How does a small protein hold on to a site that is both polar and greasy? On our target, a pyridoxamine 5'-phosphate oxidase family protein from Eubacteriales, the strands present backbone amides and carbonyls that need hydrogen-bond partners, while aliphatic and aromatic side chains lie among them and on the neighbouring helices. We followed a 79-residue minibinder against this site, one substitution at a time. All structures and effects on binding were computed, and none was tested by experiment.

The target sequence was: MKKLCQQAEKIMAERFGKDTVIALATAEGGMPSVRYVNAYYENGAFYLITHALSNKMRQIARNPAVALAGEWFTAHGKASNLGYFGSDANRSIAQKLKIAFAAWL

The binder started as: VSDDDFDEDSSLKQIVRISDNGDSSDLKLITPEVIGETPEGKPLIRYRLYRYPNGEETLIAEEEGTDDKALRKLLSLLQ

Modelled complex:
């Protein structure tokens, strides 16, 4: 797996290392779905908090291939469910997300 | 909003992580850079479109202007 170059990572962190609205596309049985999500970028990945029973969660469980778009980028990615926001395993990232999403979380 | 309210509301709040799919990044990114301004104070902006095959920066296209025409040209290339 190749990392983004240092310049690209810096740009992504500056632009998206905060609460940012982006488009997330998922697929189920060949049918695409898309919606806006609040996302936080860090170290090569976007993070979001969502409801376990949402359509996007069902869709990524069946097909983790996703696409992203925002101002002004496009990318493909792999979505992973890290589980409950309040679990011990998620303590470090959850603290960062509490800060990033403080306005609405 | 207190952290207690969030923690008590639901074990249904879950974190999703989205990373590259392990083979190669096909991130496409447009960056703006102010390179000057008009006498009226309107910025002259250079837009550059990059790709990052295998994480390496590749310049695909570059446009500049004082209105959104330059950006619109590059947006047509994101797809």
């Amino acid at each position: 797996m190749k990392k983004l170059c240092q310049q690209a990572e810096k740009i992504m962190a500056e632009r998206f290392g905060k609460d940012t609205v982006i488009a997330l596309a998922t697929a189920e049985g060949g049918m695409p779905s898309v919606r806006y999500v609040n996302a936080y970028y860090e170290n090569g990945a976007f993070y979001l908090i969502t409801h376990a029973l949402s359509n996007k969660m069902r869709q990524i469980a069946r097909n983790p291939a996703v696409a992203l778009a925002g101002e002004w980028f496009t990318a493909h990615g792999k979505a992973s469910n890290l589980g409950y926001f309040g679990s011990d395993a998620n303590r470090s990232i959850a603290q960062k997300l509490k800060i990033a999403f403080a306005a609405w979380l | 909003v207190s952290d207690d309210d969030f923690d008590e509301d639901s074990s249904l709040k879950q974190i999703v992580r989205i990373s590259d799919n392990g083979d190669s990044s096909d991130l496409k990114l447009i960056t703006p850079e102010v390179i000057g301004e008009t006498p009226e104070g309107k910025p002259l902006i250079r837009y550059r479109l990059y790709r990052y095959p295998n994480g390496e920066e590749t310049l695909i296209a570059e446009e500049e202007g004082t209105d959104d025409k330059a950006l619109r040209k590059l947006l047509s290339l994101l797809q």

In the starting model, the binder's first strand, residues 13 to 19, made backbone hydrogen bonds with two target strands, one around Leu48 and the other around Ser80. Its second strand paired with the target's Trp72 and Thr74 and rested against the helix carrying Ile11 and Met12. Each trial was built on, and compared with, the best design so far, which I will call the reference.

We began with the binder's Pro32 to Leu, and predicted binding was essentially unchanged. This second-strand proline had made no consistent contact with the target, whereas leucine reached the target's Trp72. Laying a hydrocarbon against an indole ring is reasonable chemistry, but it brought no evident benefit, and the starting design remained the reference.

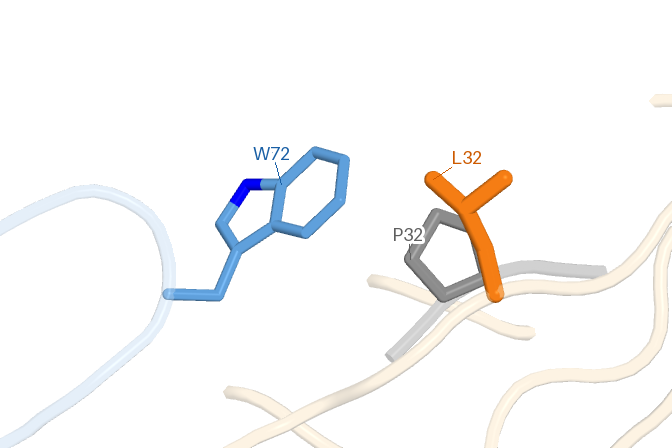
Pro32 to Leu is shown beside the target's Trp72, with the old side chain in gray, the new one in orange and the target in blue. Each close-up shows one of several predicted models, with close polar atoms joined by dashes; the text goes by what most predictions agree on, which may be fewer bonds.

Next came Ile18 to Arg, in the binder's first strand, which gave a large predicted loss. Isoleucine had nestled among the target's Leu24, Leu68, Gly77 and Ala79. Arginine kept the backbone bond to the target's Phe46, touched Val66 and hydrogen-bonded to the backbone of His76, but gave up Leu24 and Ala79. The likely difficulty was burying a charge in a nonpolar pocket, a cost that the added hydrogen bond could not repay. Isoleucine stayed.

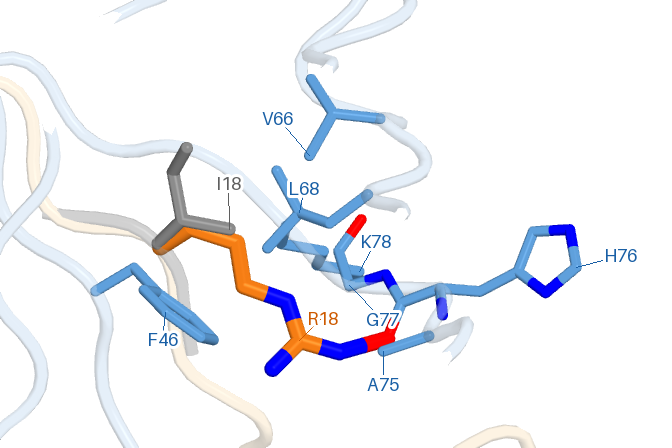
Ile18 to Arg is shown among the target's Phe46, Val66, Leu68, His76 and Gly77.

Changing Ser10 to Asp, in a binder loop, left the modelled interaction about as strong as before. Both residues only grazed the target's Tyr84, so the new charge probably had little to act on. The substitution was not kept.

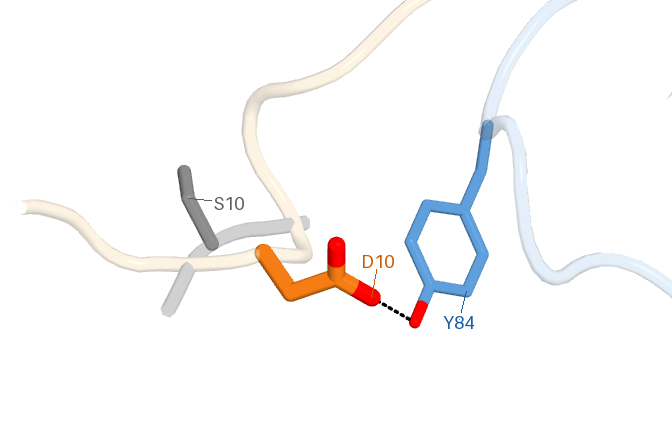
Ser10 to Asp appears near the target's Tyr84.

Asp20 to Ile, in the loop after the binder's first strand, was predicted to strengthen binding. Aspartate had merely brushed the target's Lys2 and Gly44. Isoleucine settled against the target's Tyr41, Phe46 and Ala75, and its backbone formed a hydrogen bond with Gly44, which the binder's Asn21 now touched too. A carboxylate prefers water, whereas a branched hydrocarbon can cover aromatic rings, and that plausibly explained the difference. This design became the reference.

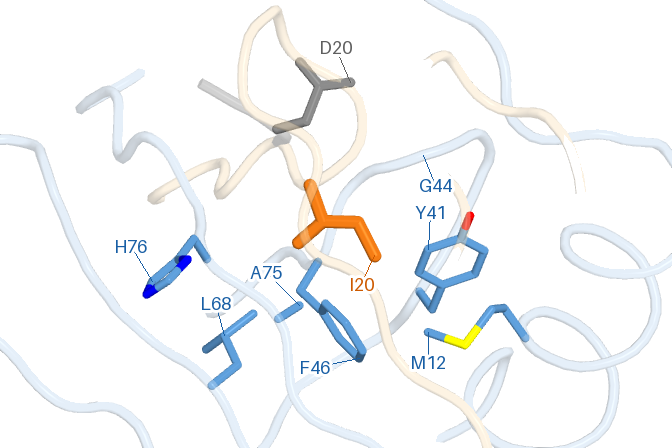
Asp20 to Ile is drawn with the target's Tyr41, Gly44, Phe46 and Ala75.

With Ile20 in place, the binder's Val16 to Ile made little predicted difference. Both first-strand residues bonded to the backbone of the target's Leu48 and lay against Leu48 and Met57. Isoleucine exchanged a contact with the target's Ile60 for one with Asn81, apparently an even trade, and valine was retained.

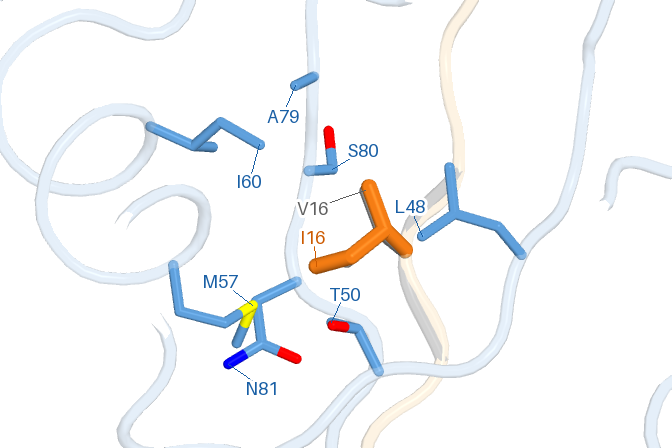
Val16 to Ile is shown with the target's Leu48, Met57, Ile60 and Asn81.

The following trial took the binder's Ile20 to Ala, and the modelled interaction got weaker. Alanine preserved the backbone bond to the target's Gly44 and still touched Phe46, but fell short of Tyr41 and Ala75. This suggested that isoleucine's nonpolar bulk mattered, beyond removing a charge and allowing a backbone bond. The reference kept Ile20.

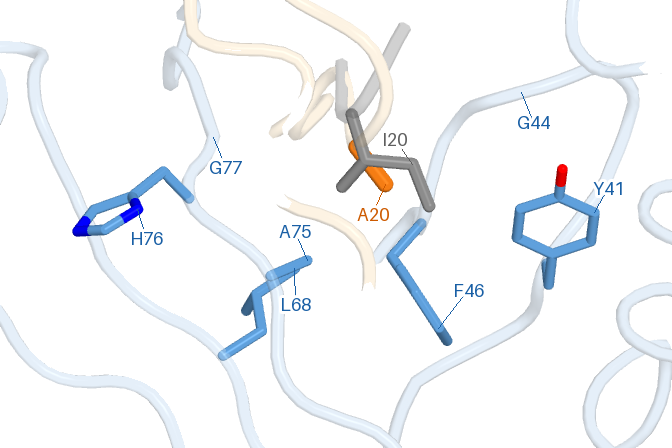
Ile20 to Ala is seen beside the target's Tyr41, Gly44, Phe46 and Ala75.

Leu27 to Tyr, just ahead of the binder's second strand, was predicted to diminish binding. Leucine had bridged the target's Leu4, Met12 and Phe73. Tyrosine held Phe73 and found Ala75, but left Leu4 and Met12, and the binder's Tyr52 and Gly55 both lost their hold on the target's Cys5. Perhaps the rigid, polar-tipped ring could not fit where leucine had, and disturbed its surroundings. It was set aside.

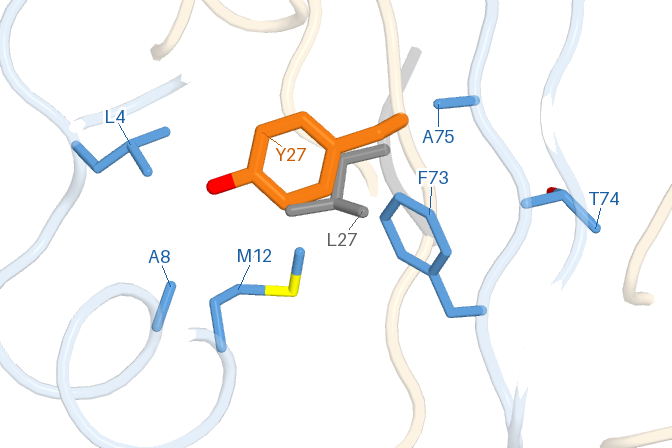
Leu27 to Tyr is drawn among the target's Leu4, Met12, Phe73 and Ala75.

Back in the binder's first strand, Val16 to Leu left predicted binding about level. Leucine kept valine's contacts with the target's Leu48, Met57 and Ile60 and added Ser80. The position seemed to accept several aliphatic shapes without rewarding extra size, so the reference stood.

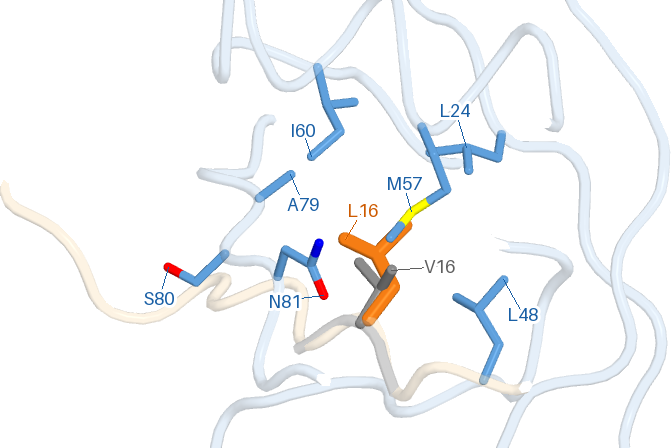
Val16 to Leu appears with the target's Leu48, Met57, Ile60 and Ser80.

For Leu29 to Glu, in the binder's second strand, the result was a predicted loss. Leucine had leaned on the target's Ile11, Met12 and Phe73. Glutamate retained only Phe73 of these and formed a salt bridge with the target's Arg15. A salt bridge looks attractive, but the charge must shed water to sit beside a greasy surface, and here that cost probably exceeded the return. Leucine stayed.

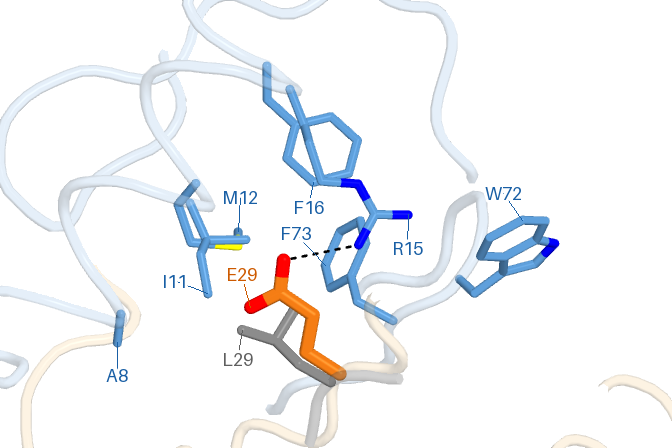
Leu29 to Glu is shown against the target's Ile11, Met12, Arg15 and Phe73.

Asn54 to Met, in a binder loop, produced neither a clear predicted gain nor a loss. Methionine lay against the target's Lys2, just as asparagine had. The more hydrophobic side chain found no new partner, and it was not carried forward.

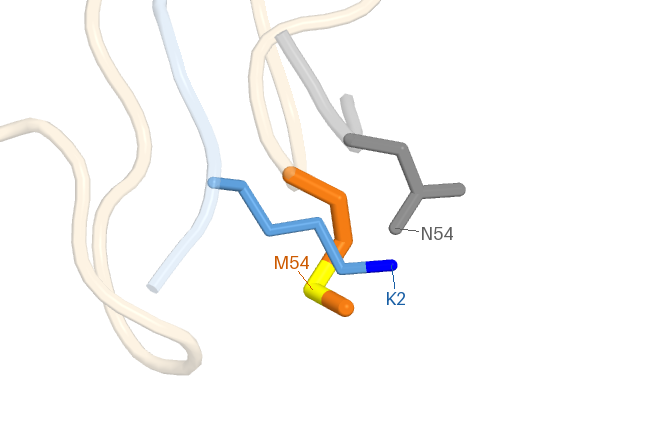
Asn54 to Met is seen next to the target's Lys2.

We then had the binder's Leu29 to Val, with which the modelled interaction held roughly steady. Valine only skimmed the target's Ile11, Met12 and Phe73, where leucine had made firm contact. Since looser packing was tolerated, glutamate's trouble had more likely come from its charge than from the contacts it gave up. The reference did not change.

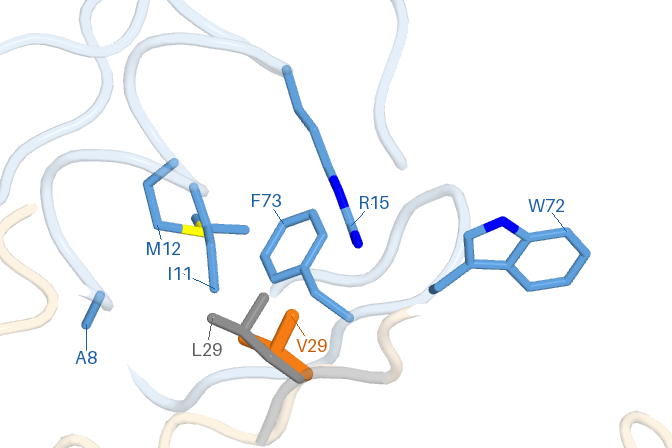
Leu29 to Val is drawn with the target's Ile11, Met12, Arg15, Trp72 and Phe73.

The binder's Leu27 to Met was predicted to leave binding much as it was. Methionine maintained the contacts with the target's Leu4, Met12 and Phe73 and extended to Ala75. Unlike tyrosine, its flexible chain could presumably follow the surface that leucine had covered. With no clear advantage to the substitution, leucine remained.

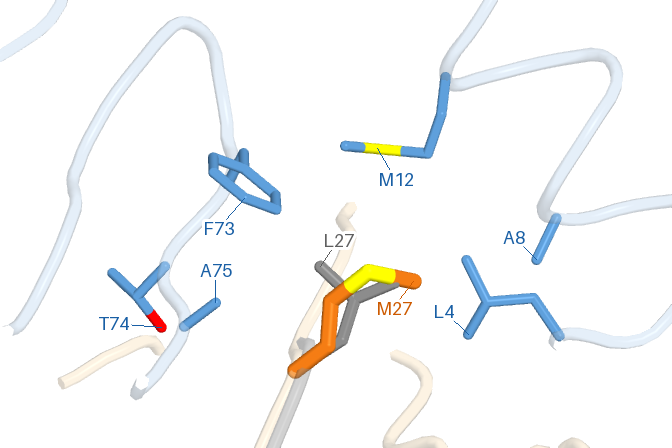
Leu27 to Met appears among the target's Leu4, Met12, Phe73 and Ala75.

Tyr52 to Leu, in another binder loop, was predicted to weaken binding. Tyrosine had covered the target's Leu4, Cys5 and Ala8. Leucine missed Cys5, and the backbone bond from the binder's Gly55 to that cysteine also disappeared, although the binder's Glu57 now touched it. The broad ring may have suited this surface better, but contacts shifted elsewhere too, so the cause was uncertain. Tyrosine was kept.

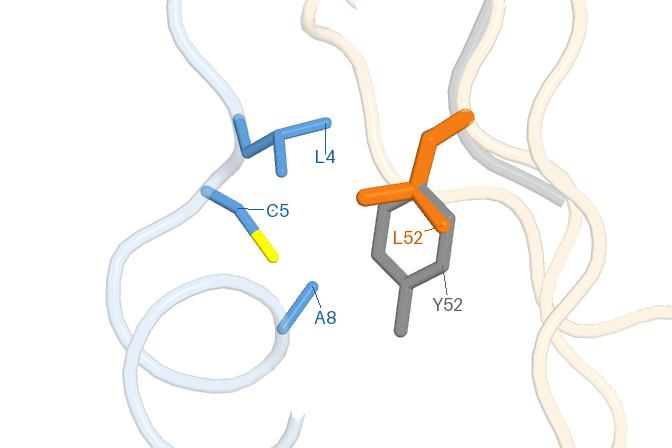
Tyr52 to Leu is shown beside the target's Leu4, Cys5 and Ala8.

With Leu12 to Ile, just before the binder's first strand, predicted binding hardly moved. Isoleucine still touched the target's His51 and bonded to the backbone of the target's Ala52, but no longer pressed against that alanine. That bit of packing seemed dispensable, and the reference stayed as it was.

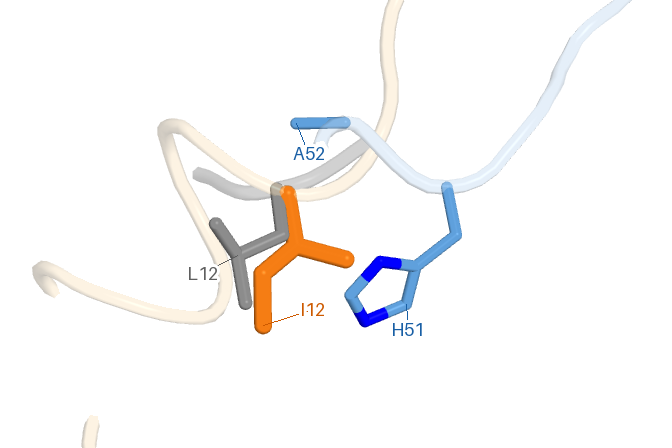
Leu12 to Ile is drawn with the target's His51 and Ala52.

Asn21 to Ala, next to the binder's Ile20, gave a predicted gain. Asparagine had made a backbone hydrogen bond with the target's Lys2 and rested against Gly44. Alanine instead bonded to the backbone of Gly44 and lay against Lys2 and Lys3. Farther away, the binder's Thr31 met the target's Ile11 and its Glu57 met the target's Gln7, while its Gly55 lost the bond to Cys5. The smaller side chain may have let the loop seat more comfortably, though no single contact accounted for the result. This design, carrying Ile20 and Ala21, became the reference.

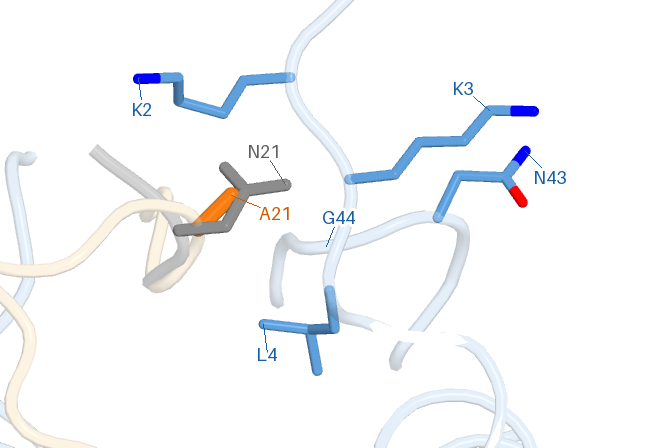
Asn21 to Ala is seen with the target's Lys2, Lys3, Leu4 and Gly44.

On that background, the binder's Ile18 to Val left the modelled interaction about the same. Valine lost touch with the target's Leu24 but kept Leu68, Gly77, Ala79 and the backbone bond to Phe46. The pocket thus accepted a slightly smaller hydrocarbon, supporting the idea that arginine's charge and length had been its problem. Isoleucine was retained.

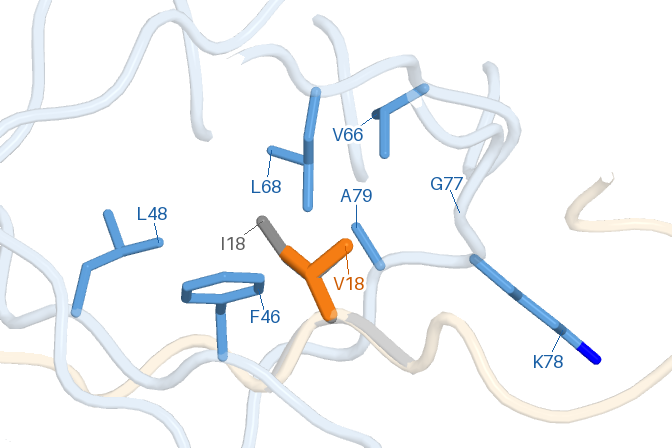
Ile18 to Val is shown among the target's Phe46, Leu68, Gly77 and Ala79.

Glu57 to Gln, in a binder loop, had no appreciable predicted effect. Either side chain lay against the target's Gln7, suggesting that this contact did not depend on charge. The substitution was not adopted.

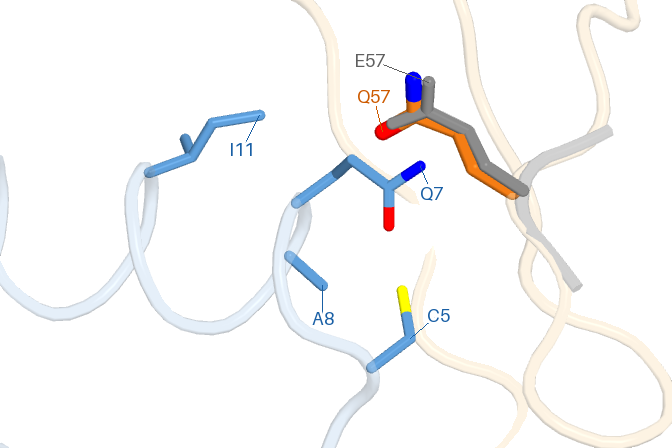
Glu57 to Gln appears near the target's Cys5, Gln7, Ala8 and Ile11.

The best design overall therefore combined Asp20 to Ile with Asn21 to Ala, and it showed a large predicted gain over the start, with a confidently modelled interface.

Its sequence was: VSDDDFDEDSSLKQIVRISIAGDSSDLKLITPEVIGETPEGKPLIRYRLYRYPNGEETLIAEEEGTDDKALRKLLSLLQ

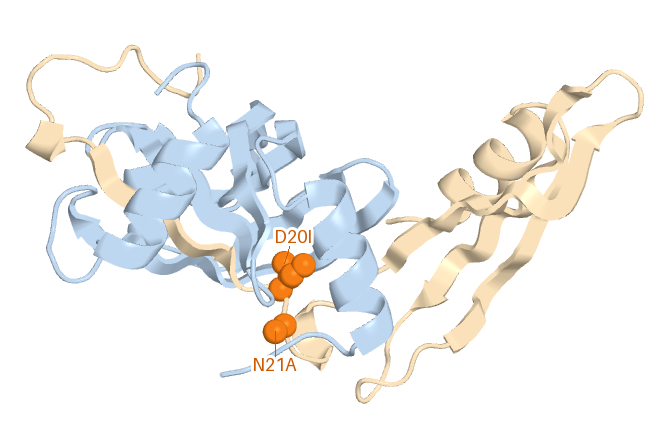
The whole final complex is shown with the target in pale blue, the binder in pale orange and the binder's substituted Ile20 and Ala21 side chains as orange spheres.

So what did this target want from a binder? The predictions favored backbone pairing along both binder strands, supported by nonpolar side chains. In the final model, the binder's Ile15 lay against the target's Leu82, Phe85 and Leu97, and its Ile30, Leu71 and Leu75 gathered around the target's Trp72, although none of those positions was varied. Among the binder positions that were, the models favored a substantial hydrophobic residue at 20 to cover the target's Tyr41 and Phe46, a small alanine at 21, and aliphatic residues at 16, 18 and 29. Position 27 took leucine or methionine, and position 52 did better with tyrosine than with leucine.

The predictions argued against arginine in the pocket at binder position 18, glutamate at 29 even with a salt bridge on offer, tyrosine at 27, and a small or acidic residue at 20. They were indifferent to the substitutions tried at 10, 12, 32, 54 and 57. Above all, they favored a binder that satisfied the target's backbone while covering its greasy patches with uncharged side chains of fitting shape.